Researcher: The target is a stress-response A/B barrel domain-containing protein from Porphyromonas, and the sequence here may be only one domain of it. Numbers simply count along each chain, not by an antibody scheme.
Target: MIRHIVMFKLKEELSERDLTDIISRAKTELEALVPKIDVLRDLKVYTNVNPKEEYHFSLIADLDKFEDVEVYALHPDHMAIVTGLIKPNLAKRACVDIVV
The binder is a nanobody, a single antibody domain that makes contact largely through three loops, CDR1 to CDR3.
Starting binder: QVKLEESGGGLVQAGRSLRLSCAASEHISSLHAMGWFRQAPGKERESVAVIIISRDSTSYADSVKGRFTISRDNAKKTLYLQMNSLKPEDTAVYYCAAVRKGAEYFDSWGQGTQVTVSS

Predicted complex (target, then binder):
């Protein structure tokens, strides 16, 4: 099983209200992908509670195999969230794909 | 760049069907992925259907799942979008797009074909 882990830092100019709103919407919309994307076993979004770290939130997605990550990444419903919500507000992104 | 040319758009009544075609300048097997996107007036371009070529894996936007089918004919270098049970909200310019091998995202685009669905 592959665990896809992504960390997101949002843009510096965003207010605290905007940050909270964007993260809440990201959680709702990304987690709703699980019943829509066959290769997604699970997806959870978590807010970073450590104020000393630069990343604001993360997602953790579970897939059967590494080749499924691109099926998820290029899925129309996933791309809609990326282009409509994440990318316009994103400053920095990091990702690891691990075997579990 | 892969040259892409869409055809098959037009005016159609709600509930009816339409098939879009996209002619590619290269063999489809030389591409990583292809897809159909659409843009309605005043809205951002959205992905409708994607095929990952090497896996023959197809994916659809939730709004079209069960109604639209992406397919290809390698011999004709053509990508298709079969659109059934069309609704007025499907009215948009439809674009064919491709991901070349080595690219991370869609980097080749057609000029688009208009689809108008009347009630």
């Amino acid at each position: 099983m592959i665990r896809h882990i992504v960390m997101f830092k949002l843009k510096e100019e965003l207010s605290e209200r905007d940050l909270t709103d964007i993260i809440s919407r990201a959680k709702t919309e990304l987690e709703a992908l699980v019943p829509k994307i066959d290769v997604l076993r699970d997806l959870k979004v978590y807010t970073n509670v450590n104020p000393k770290e630069e990343y604001h939130f993360s997602l953790i997605a579970d897939l059967d195999k590494f080749e499924d990550v691109e099926v998820y990444a290029l899925h129309p419903d996933h791309m809609a969230i990326v282009t409509g919500l994440i990318k316009p507000n994103l400053a920095k992104r990091a990702c690891v794909d691990i075997v579990v | 760049q892969v040259k892409l040319e869409e055809s098959g758009g037009g005016l159609v009544q709600a509930g009816r069907s339409l098939r879009l075609s996209c002619a590619a300048s290269e063999h489809i097997s030389s591409l990583h992925a292809m897809g159909w996107f659409r843009q309605a007036p005043g809205k951002e371009r959205e992905s409708v259907a994607v095929i990952i070529i090497s896996r023959d894996s197809t994916s659809y936007a939730d709004s079209v799942k069960g109604r639209f089918t992406i397919s290809r004919d390698n011999a004709k270098k053509t990508l298709y979008l079969q659109m059934n049970s069309l609704k007025p909200e499907d009215t948009a310019v439809y674009y064919c797009a491709a991901v070349r091998k080595g690219a991370e995202y869609f980097d080749s685009w057609g000029q688009g074909t208009q689809v108008t669905v009347s009630s």
What does the site look like?

Modeller: It is mostly helical, with a greasy centre and charged edges. V71, L74, P76 and M79 of the target form the nonpolar part, with H75 beside them. E67, D68 and E70 supply negative charge, while K36 and K87 supply positive charge. Every structure and every verdict on binding here is computed; nothing has been measured at the bench.

Researcher: And how does the starting binder sit on it?

Modeller: In the model, CDR2 does much of the work. V50 rests on P76, I52 reaches E70, V71 and L74, and S59 touches H75. R55 pairs its charge with D68 and lies along E67 and V71, though it is also near the target's like-charged K65. From CDR1, H32 hydrogen-bonds to E70. From CDR3, F106 covers M79. In the framework, S47 meets P76, and D62 lies against K36 while its backbone hydrogen-bonds to D77.

Researcher: Take two CDR2 changes together: V to T at position 50 and I to V at position 52. Is binding better or worse?

Modeller: Worse, by prediction. T50 still touches P76 and adds a hydrogen bond to the backbone of L74, but V52 keeps E70 and V71 and loses L74. The smaller side chain at 52 probably fills the greasy centre less well, though the pair can't be separated. The running best remains the starting design.

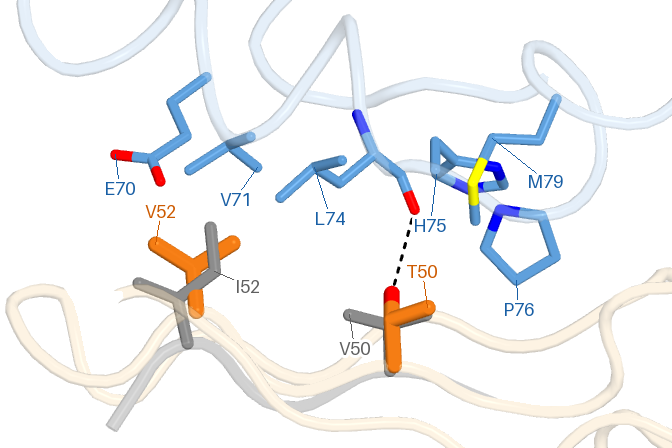
Close-up of I to V at position 52 and V to T at position 50, with the old side chains gray, the new ones orange, and target residues E70, V71, L74, H75, P76 and M79 blue. Throughout, dashed lines are the polar contacts of just the one model drawn; the text goes by what most predictions agree on, which may be fewer bonds.

Researcher: Now R to S at position 55, the CDR2 arginine paired with D68. Tell me whether it affects how the binder holds the target.

Modeller: It doesn't appear to; predicted binding is about the same. S55 makes no lasting contact, so the charge pair with D68 is gone, and D62 also loses K36. One possible reason is that leaving the neighbourhood of positively charged K65 offsets part of the loss. A tie doesn't displace the running best, so R55 stays.

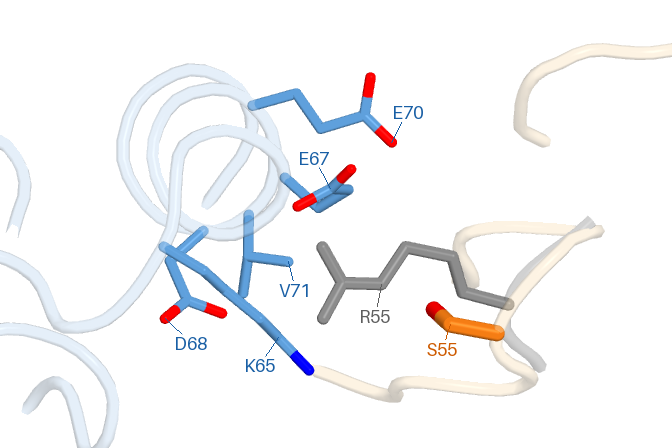
Close-up of R to S at position 55, with target residues K65, E67, D68, E70 and V71.

Researcher: Next, S to H at position 59 in CDR2, together with F to M at position 106 in CDR3. Does this pair hurt binding?

Modeller: Yes, badly, according to the prediction. The model can't place this design reliably on the target, so there are no trustworthy new contacts to compare with S59 on H75 and F106 on M79. Nor can the loss be assigned to either change from this design alone. The running best is unchanged.

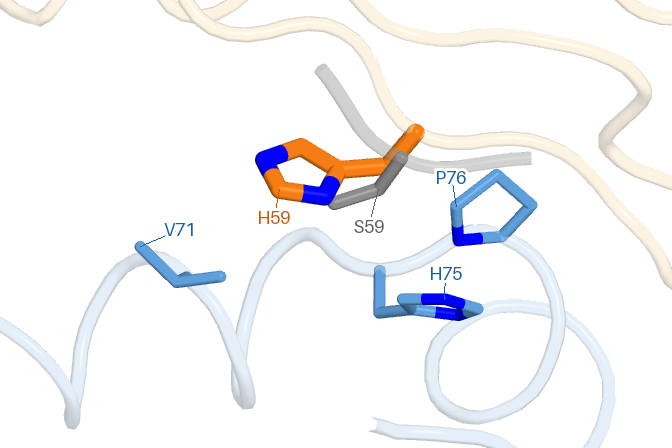
Close-up of S to H at position 59, with target residues V71, H75 and P76.

Researcher: The same two positions, with different residues: S to N at 59 and F to Y at 106. What's the likely effect?

Modeller: Likely a loss in binding. N59 still touches H75, but Y106 turns up against L74 instead of M79. S47 now meets M79, V50 reaches L74 and H32 lies against E70, while D62 gives up K36. Those added contacts don't explain the poorer prediction, and the two changes remain entangled. This design is set aside too.

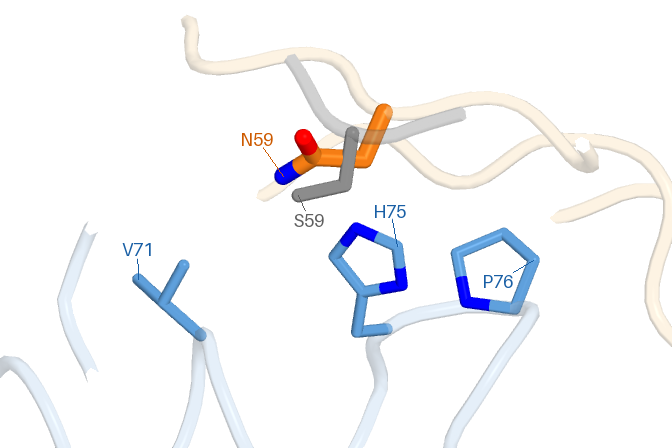
Close-up of S to N at position 59, with target residues V71, H75 and P76.

Researcher: Then S to H at position 59 by itself. Which direction does binding move?

Modeller: Downward, in the prediction. H59 keeps H75 and adds V71, F37 in the framework gains M79, and R55 is no longer close to K65. On paper that looks like a richer interface, so the contacts don't explain the loss. What this design does show is that histidine at 59 is unfavourable without any help from a change at 106. S59 stays in the running best.

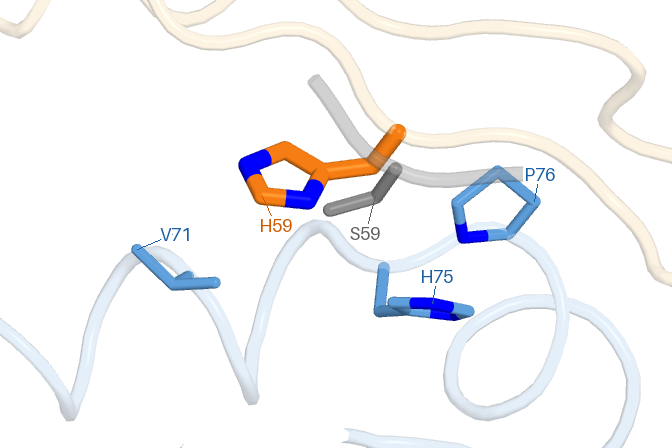
Close-up of S to H at position 59 alone, with target residues V71, H75 and P76.

Researcher: Move to CDR3: V to L at position 99, where the valine has no lasting contact with the target. Does the change weaken the interaction?

Modeller: No, the interaction is predicted to tighten. L99 now reaches L74, and nearby Y105 picks up a hydrogen bond and packing against K87. The likely reason is size: a larger nonpolar side chain can meet the nonpolar L74. As the only change, it earns the credit, and L99 is carried forward in a new running best.

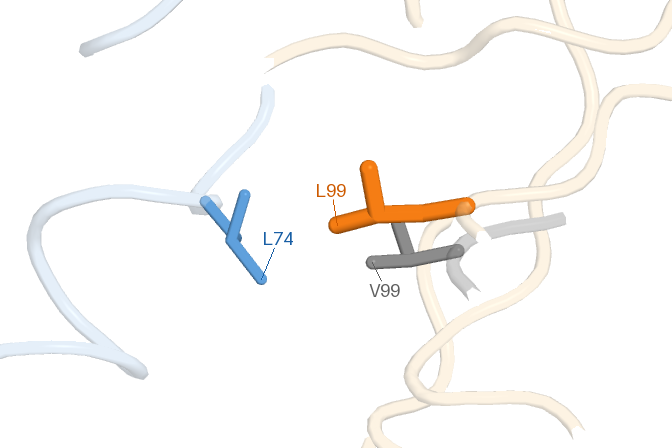
Close-up of V to L at position 99, with target residue L74.

Researcher: With L99 in place, try S to H at position 59 once more. Is binding better or worse?

Modeller: Worse, again by prediction. H59 touches V71 and H75 as it did before, but I52 loses E70, R55 loses E67, and Y105 loses its hydrogen bond to K87. The bulkier residue may be disturbing its neighbours, though that is only an inference. The running best keeps S59.

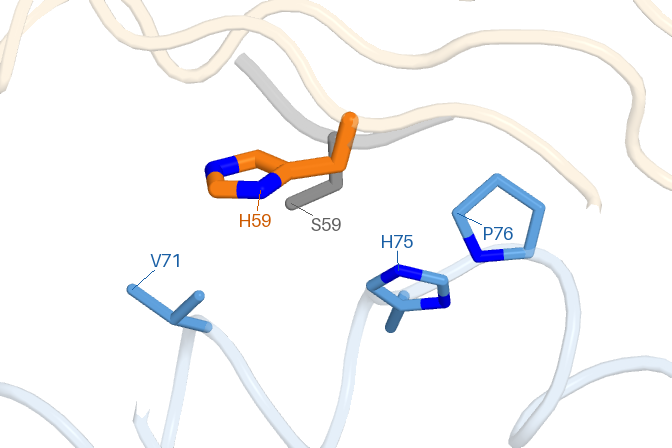
Close-up of S to H at position 59 on the design carrying L99, with target residues V71, H75 and P76.

Researcher: Two CDR2 changes now: R to Y at position 55, and S to G at position 57, where the serine only grazes V71. Tell me whether they affect binding.

Modeller: They seem to: predicted binding weakens greatly. Y55 moves onto V71, giving up E67 and the charge pair with D68. G57 has no side chain to offer and touches nothing, while H32 gains packing against E70. Losing the arginine was tolerated in the earlier serine design, so its missing charge may not be the whole story, but this pair doesn't isolate the cause. Neither change is kept.

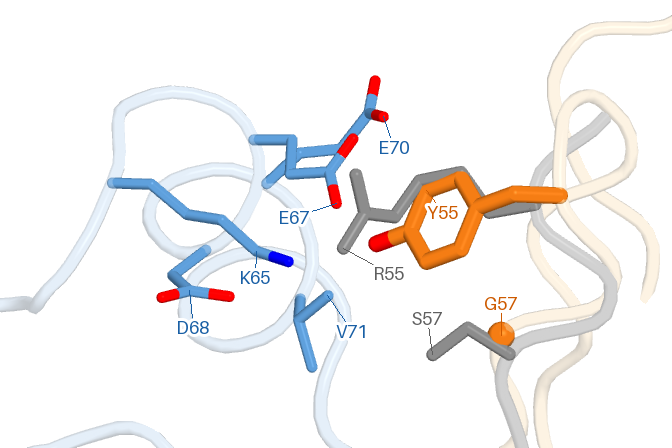
Close-up of R to Y at position 55 and S to G at position 57, with target residues K65, E67, D68, E70 and V71.

Researcher: Keep R to Y at position 55, but pair it with A to V at position 33, a CDR1 residue that only brushes L74. Does that hurt binding?

Modeller: No, predicted binding is essentially unchanged. V33 settles against L74, and Y55 lies along E67 and E70 with a hydrogen bond to E70. In exchange, the charge pair with D68 disappears, L99 loses L74, and Y105 loses K87. Gains and losses may roughly cancel. The running best stays as it was, with A33 and R55.

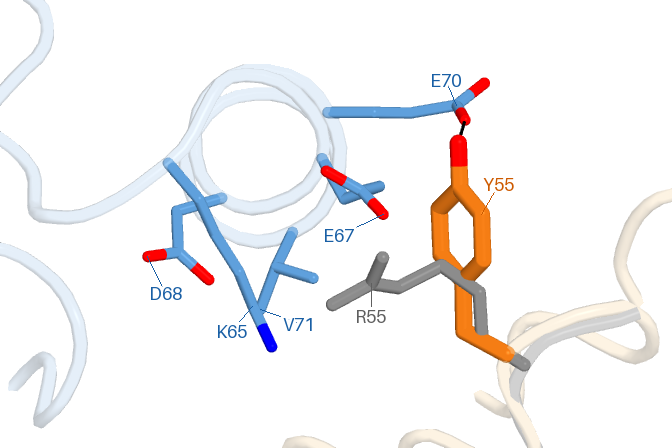
Close-up of R to Y at position 55, with target residues K65, E67, D68, E70 and V71.

Researcher: V to K at position 50, the CDR2 valine resting on P76. What's the likely effect?

Modeller: Likely a large loss in binding. The model finds no dependable placement for this design, so the lysine's contacts can't be read. A plausible reason is that a long, charged side chain suits the nonpolar surroundings of P76 poorly. V50 remains in the running best.

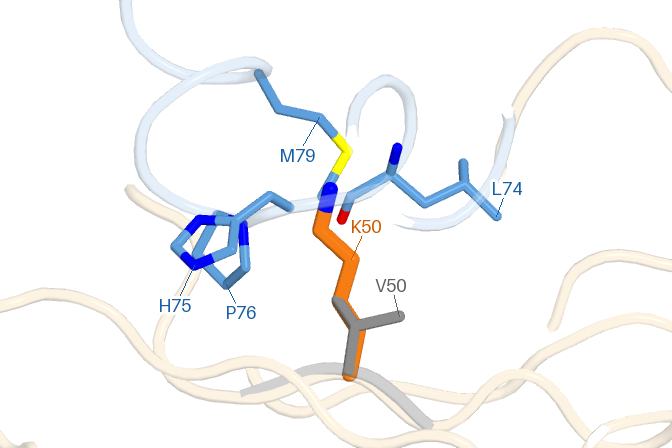
Close-up of V to K at position 50, the variant laid onto the earlier design's pose, with target residues L74, H75, P76 and M79.

Researcher: Now I to L at position 28 in CDR1, which has no lasting target contact, with Y to E at position 105 in CDR3, which sits on K87. Which direction does binding move?

Modeller: Upward, in the prediction. E105 replaces the tyrosine's hydrogen bond and packing with a salt bridge to K87, while L28 is as uninvolved as I28 was. Opposite charges make E105 the more readable contributor, but the two changes were not tested apart. Both go forward in a new running best.

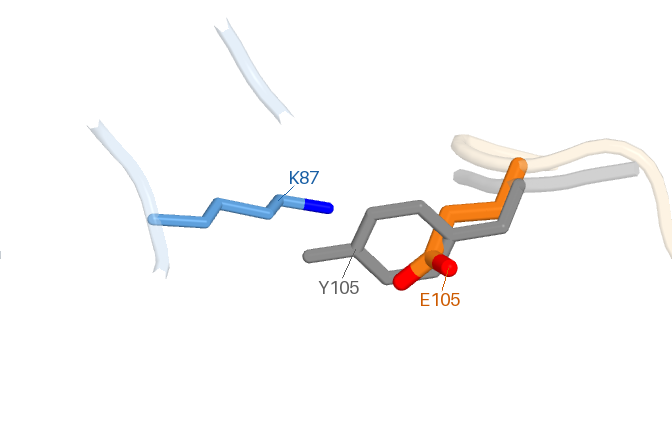
Close-up of Y to E at position 105, with target residue K87.

Researcher: On that design, R to S at position 55 returns, alongside D to A at position 107, a CDR3 residue without a lasting target contact. Does the pair weaken the interaction?

Modeller: No, the interaction is predicted to be essentially unaffected. S55 again gives up E67 and the charge pair with D68, and A107 contacts nothing. Meanwhile the binder's own K65 forms a salt bridge with the target's D38, which may compensate in part. With no gain, the running best keeps R55 and D107.

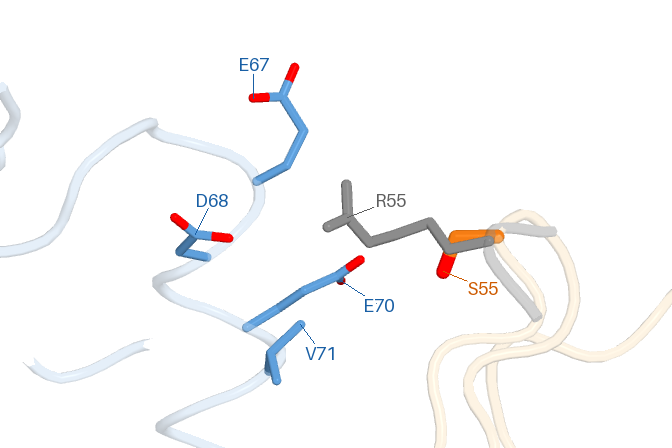
Close-up of R to S at position 55 on the design carrying E105, with target residues E67, D68, E70 and V71.

Researcher: S to G at position 59 and E to G at position 105, so CDR2 and CDR3 each lose a side chain. Is binding better or worse?

Modeller: Worse, the model predicts. G59 makes only glancing contact with H75 and P76, and G105 loses the salt bridge to K87. Glycine can supply neither a side-chain contact nor a charge, which probably matters here, but the share owed to each position is unknown. S59 and E105 stay.

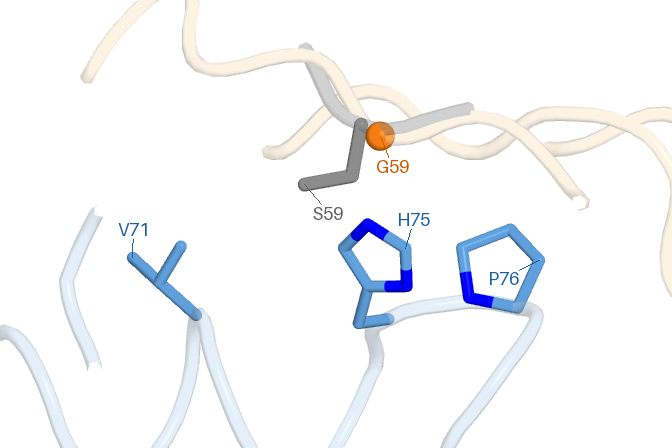
Close-up of S to G at position 59, with target residues V71, H75 and P76.

Researcher: I to A at position 52, the CDR2 residue over E70, V71 and L74, with S to G at position 57. Tell me whether binding changes.

Modeller: It seems to: predicted binding weakens greatly. A52 loses all three of its target neighbours and G57 makes no contact. R55 shifts onto V71, abandoning E67 and D68. Shrinking the isoleucine likely empties part of the greasy centre, although G57 may share the blame. The running best is untouched.

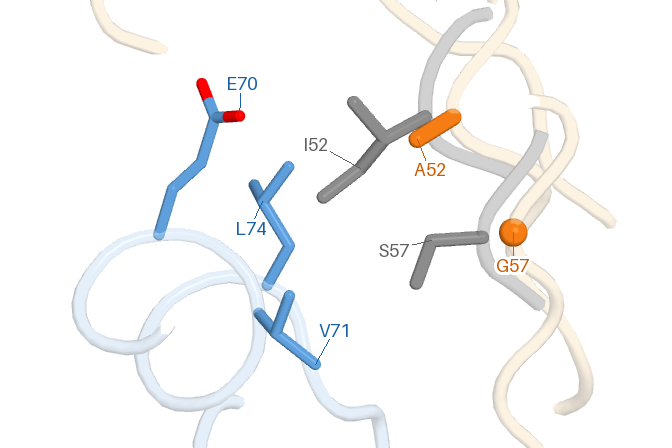
Close-up of I to A at position 52 and S to G at position 57, with target residues E70, V71 and L74.

Researcher: Position 57 in the other direction, S to I, together with R to D at position 100, a CDR3 residue with no lasting target contact. Does that hurt binding?

Modeller: No, it is predicted to help. I57 packs firmly against V71, where the serine only grazed it. R55 gains a hydrogen bond to the backbone of E67 and a salt bridge with E70. D100 still contacts nothing. A nonpolar side chain facing V71 is a sensible reason for the gain, but D100 can't be ruled out as a contributor. Both changes enter the new running best.

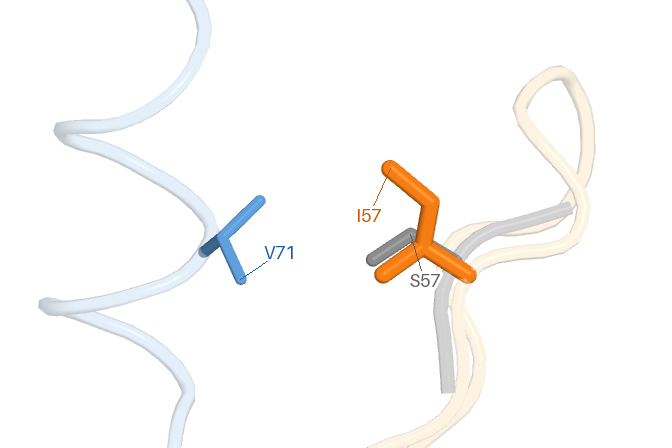
Close-up of S to I at position 57, with target residue V71.

Researcher: F to L at position 106, the CDR3 phenylalanine on M79. What's the likely effect?

Modeller: Likely a large loss in binding. L106 makes no lasting contact, so M79 is left uncovered, and L99 drops away from L74 as well. Leucine is nonpolar too, so the missing aromatic ring is the likelier problem. F106 stays, and the running best stands.

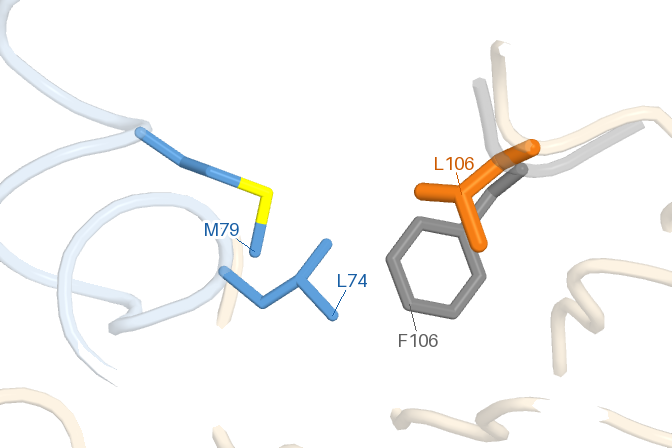
Close-up of F to L at position 106, with target residues L74 and M79.

Researcher: Which design is best overall, then?

Modeller: The one carrying L28, I57, L99, D100 and E105, predicted to bind far better than the start.
Final binder: QVKLEESGGGLVQAGRSLRLSCAASEHLSSLHAMGWFRQAPGKERESVAVIIISRDITSYADSVKGRFTISRDNAKKTLYLQMNSLKPEDTAVYYCAALDKGAEEFDSWGQGTQVTVSS

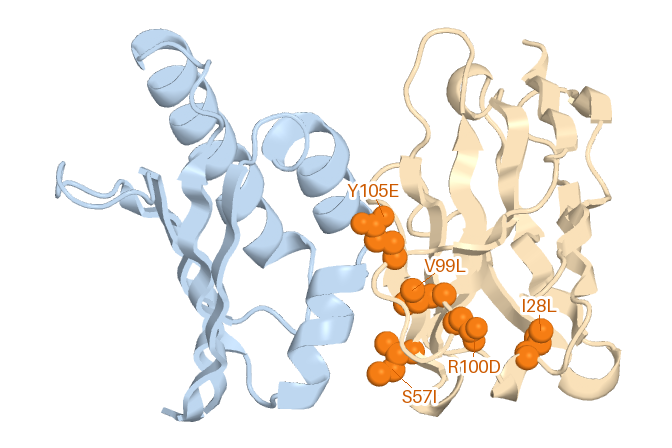
The whole final complex, with the target pale blue, the binder pale orange, and the side chains that differ from the start as orange spheres.

Researcher: What does this target want from a binder?

Modeller: The predictions favor a nonpolar core with matched charges at its edge. At 52, keep a large nonpolar residue: both smaller replacements sit in losing designs, though never alone. At 50, keep valine; lysine alone is very costly, and threonine appears only in a losing pair. At 99, leucine is the clearest gain, through L74. At 106, keep phenylalanine over M79: leucine alone fails badly, and methionine and tyrosine appear only in losing pairs.

Researcher: And the rest?

Modeller: At 57, isoleucine against V71 looks favorable and glycine looks risky, but each was tried only with a partner. At 105, a negative charge facing K87 is favored, with the same caution. At 59, keep the small serine on H75: histidine alone loses on two backgrounds, and asparagine and glycine occur in losing pairs. Position 55 is more forgiving, since serine costs little and tyrosine's result depends on its company. H32 on E70 and the D62 backbone on D77 persist in the final model, but neither residue was varied, so their importance is untested. Above all, avoid putting charge at 50, trimming the nonpolar core, or removing the ring at 106.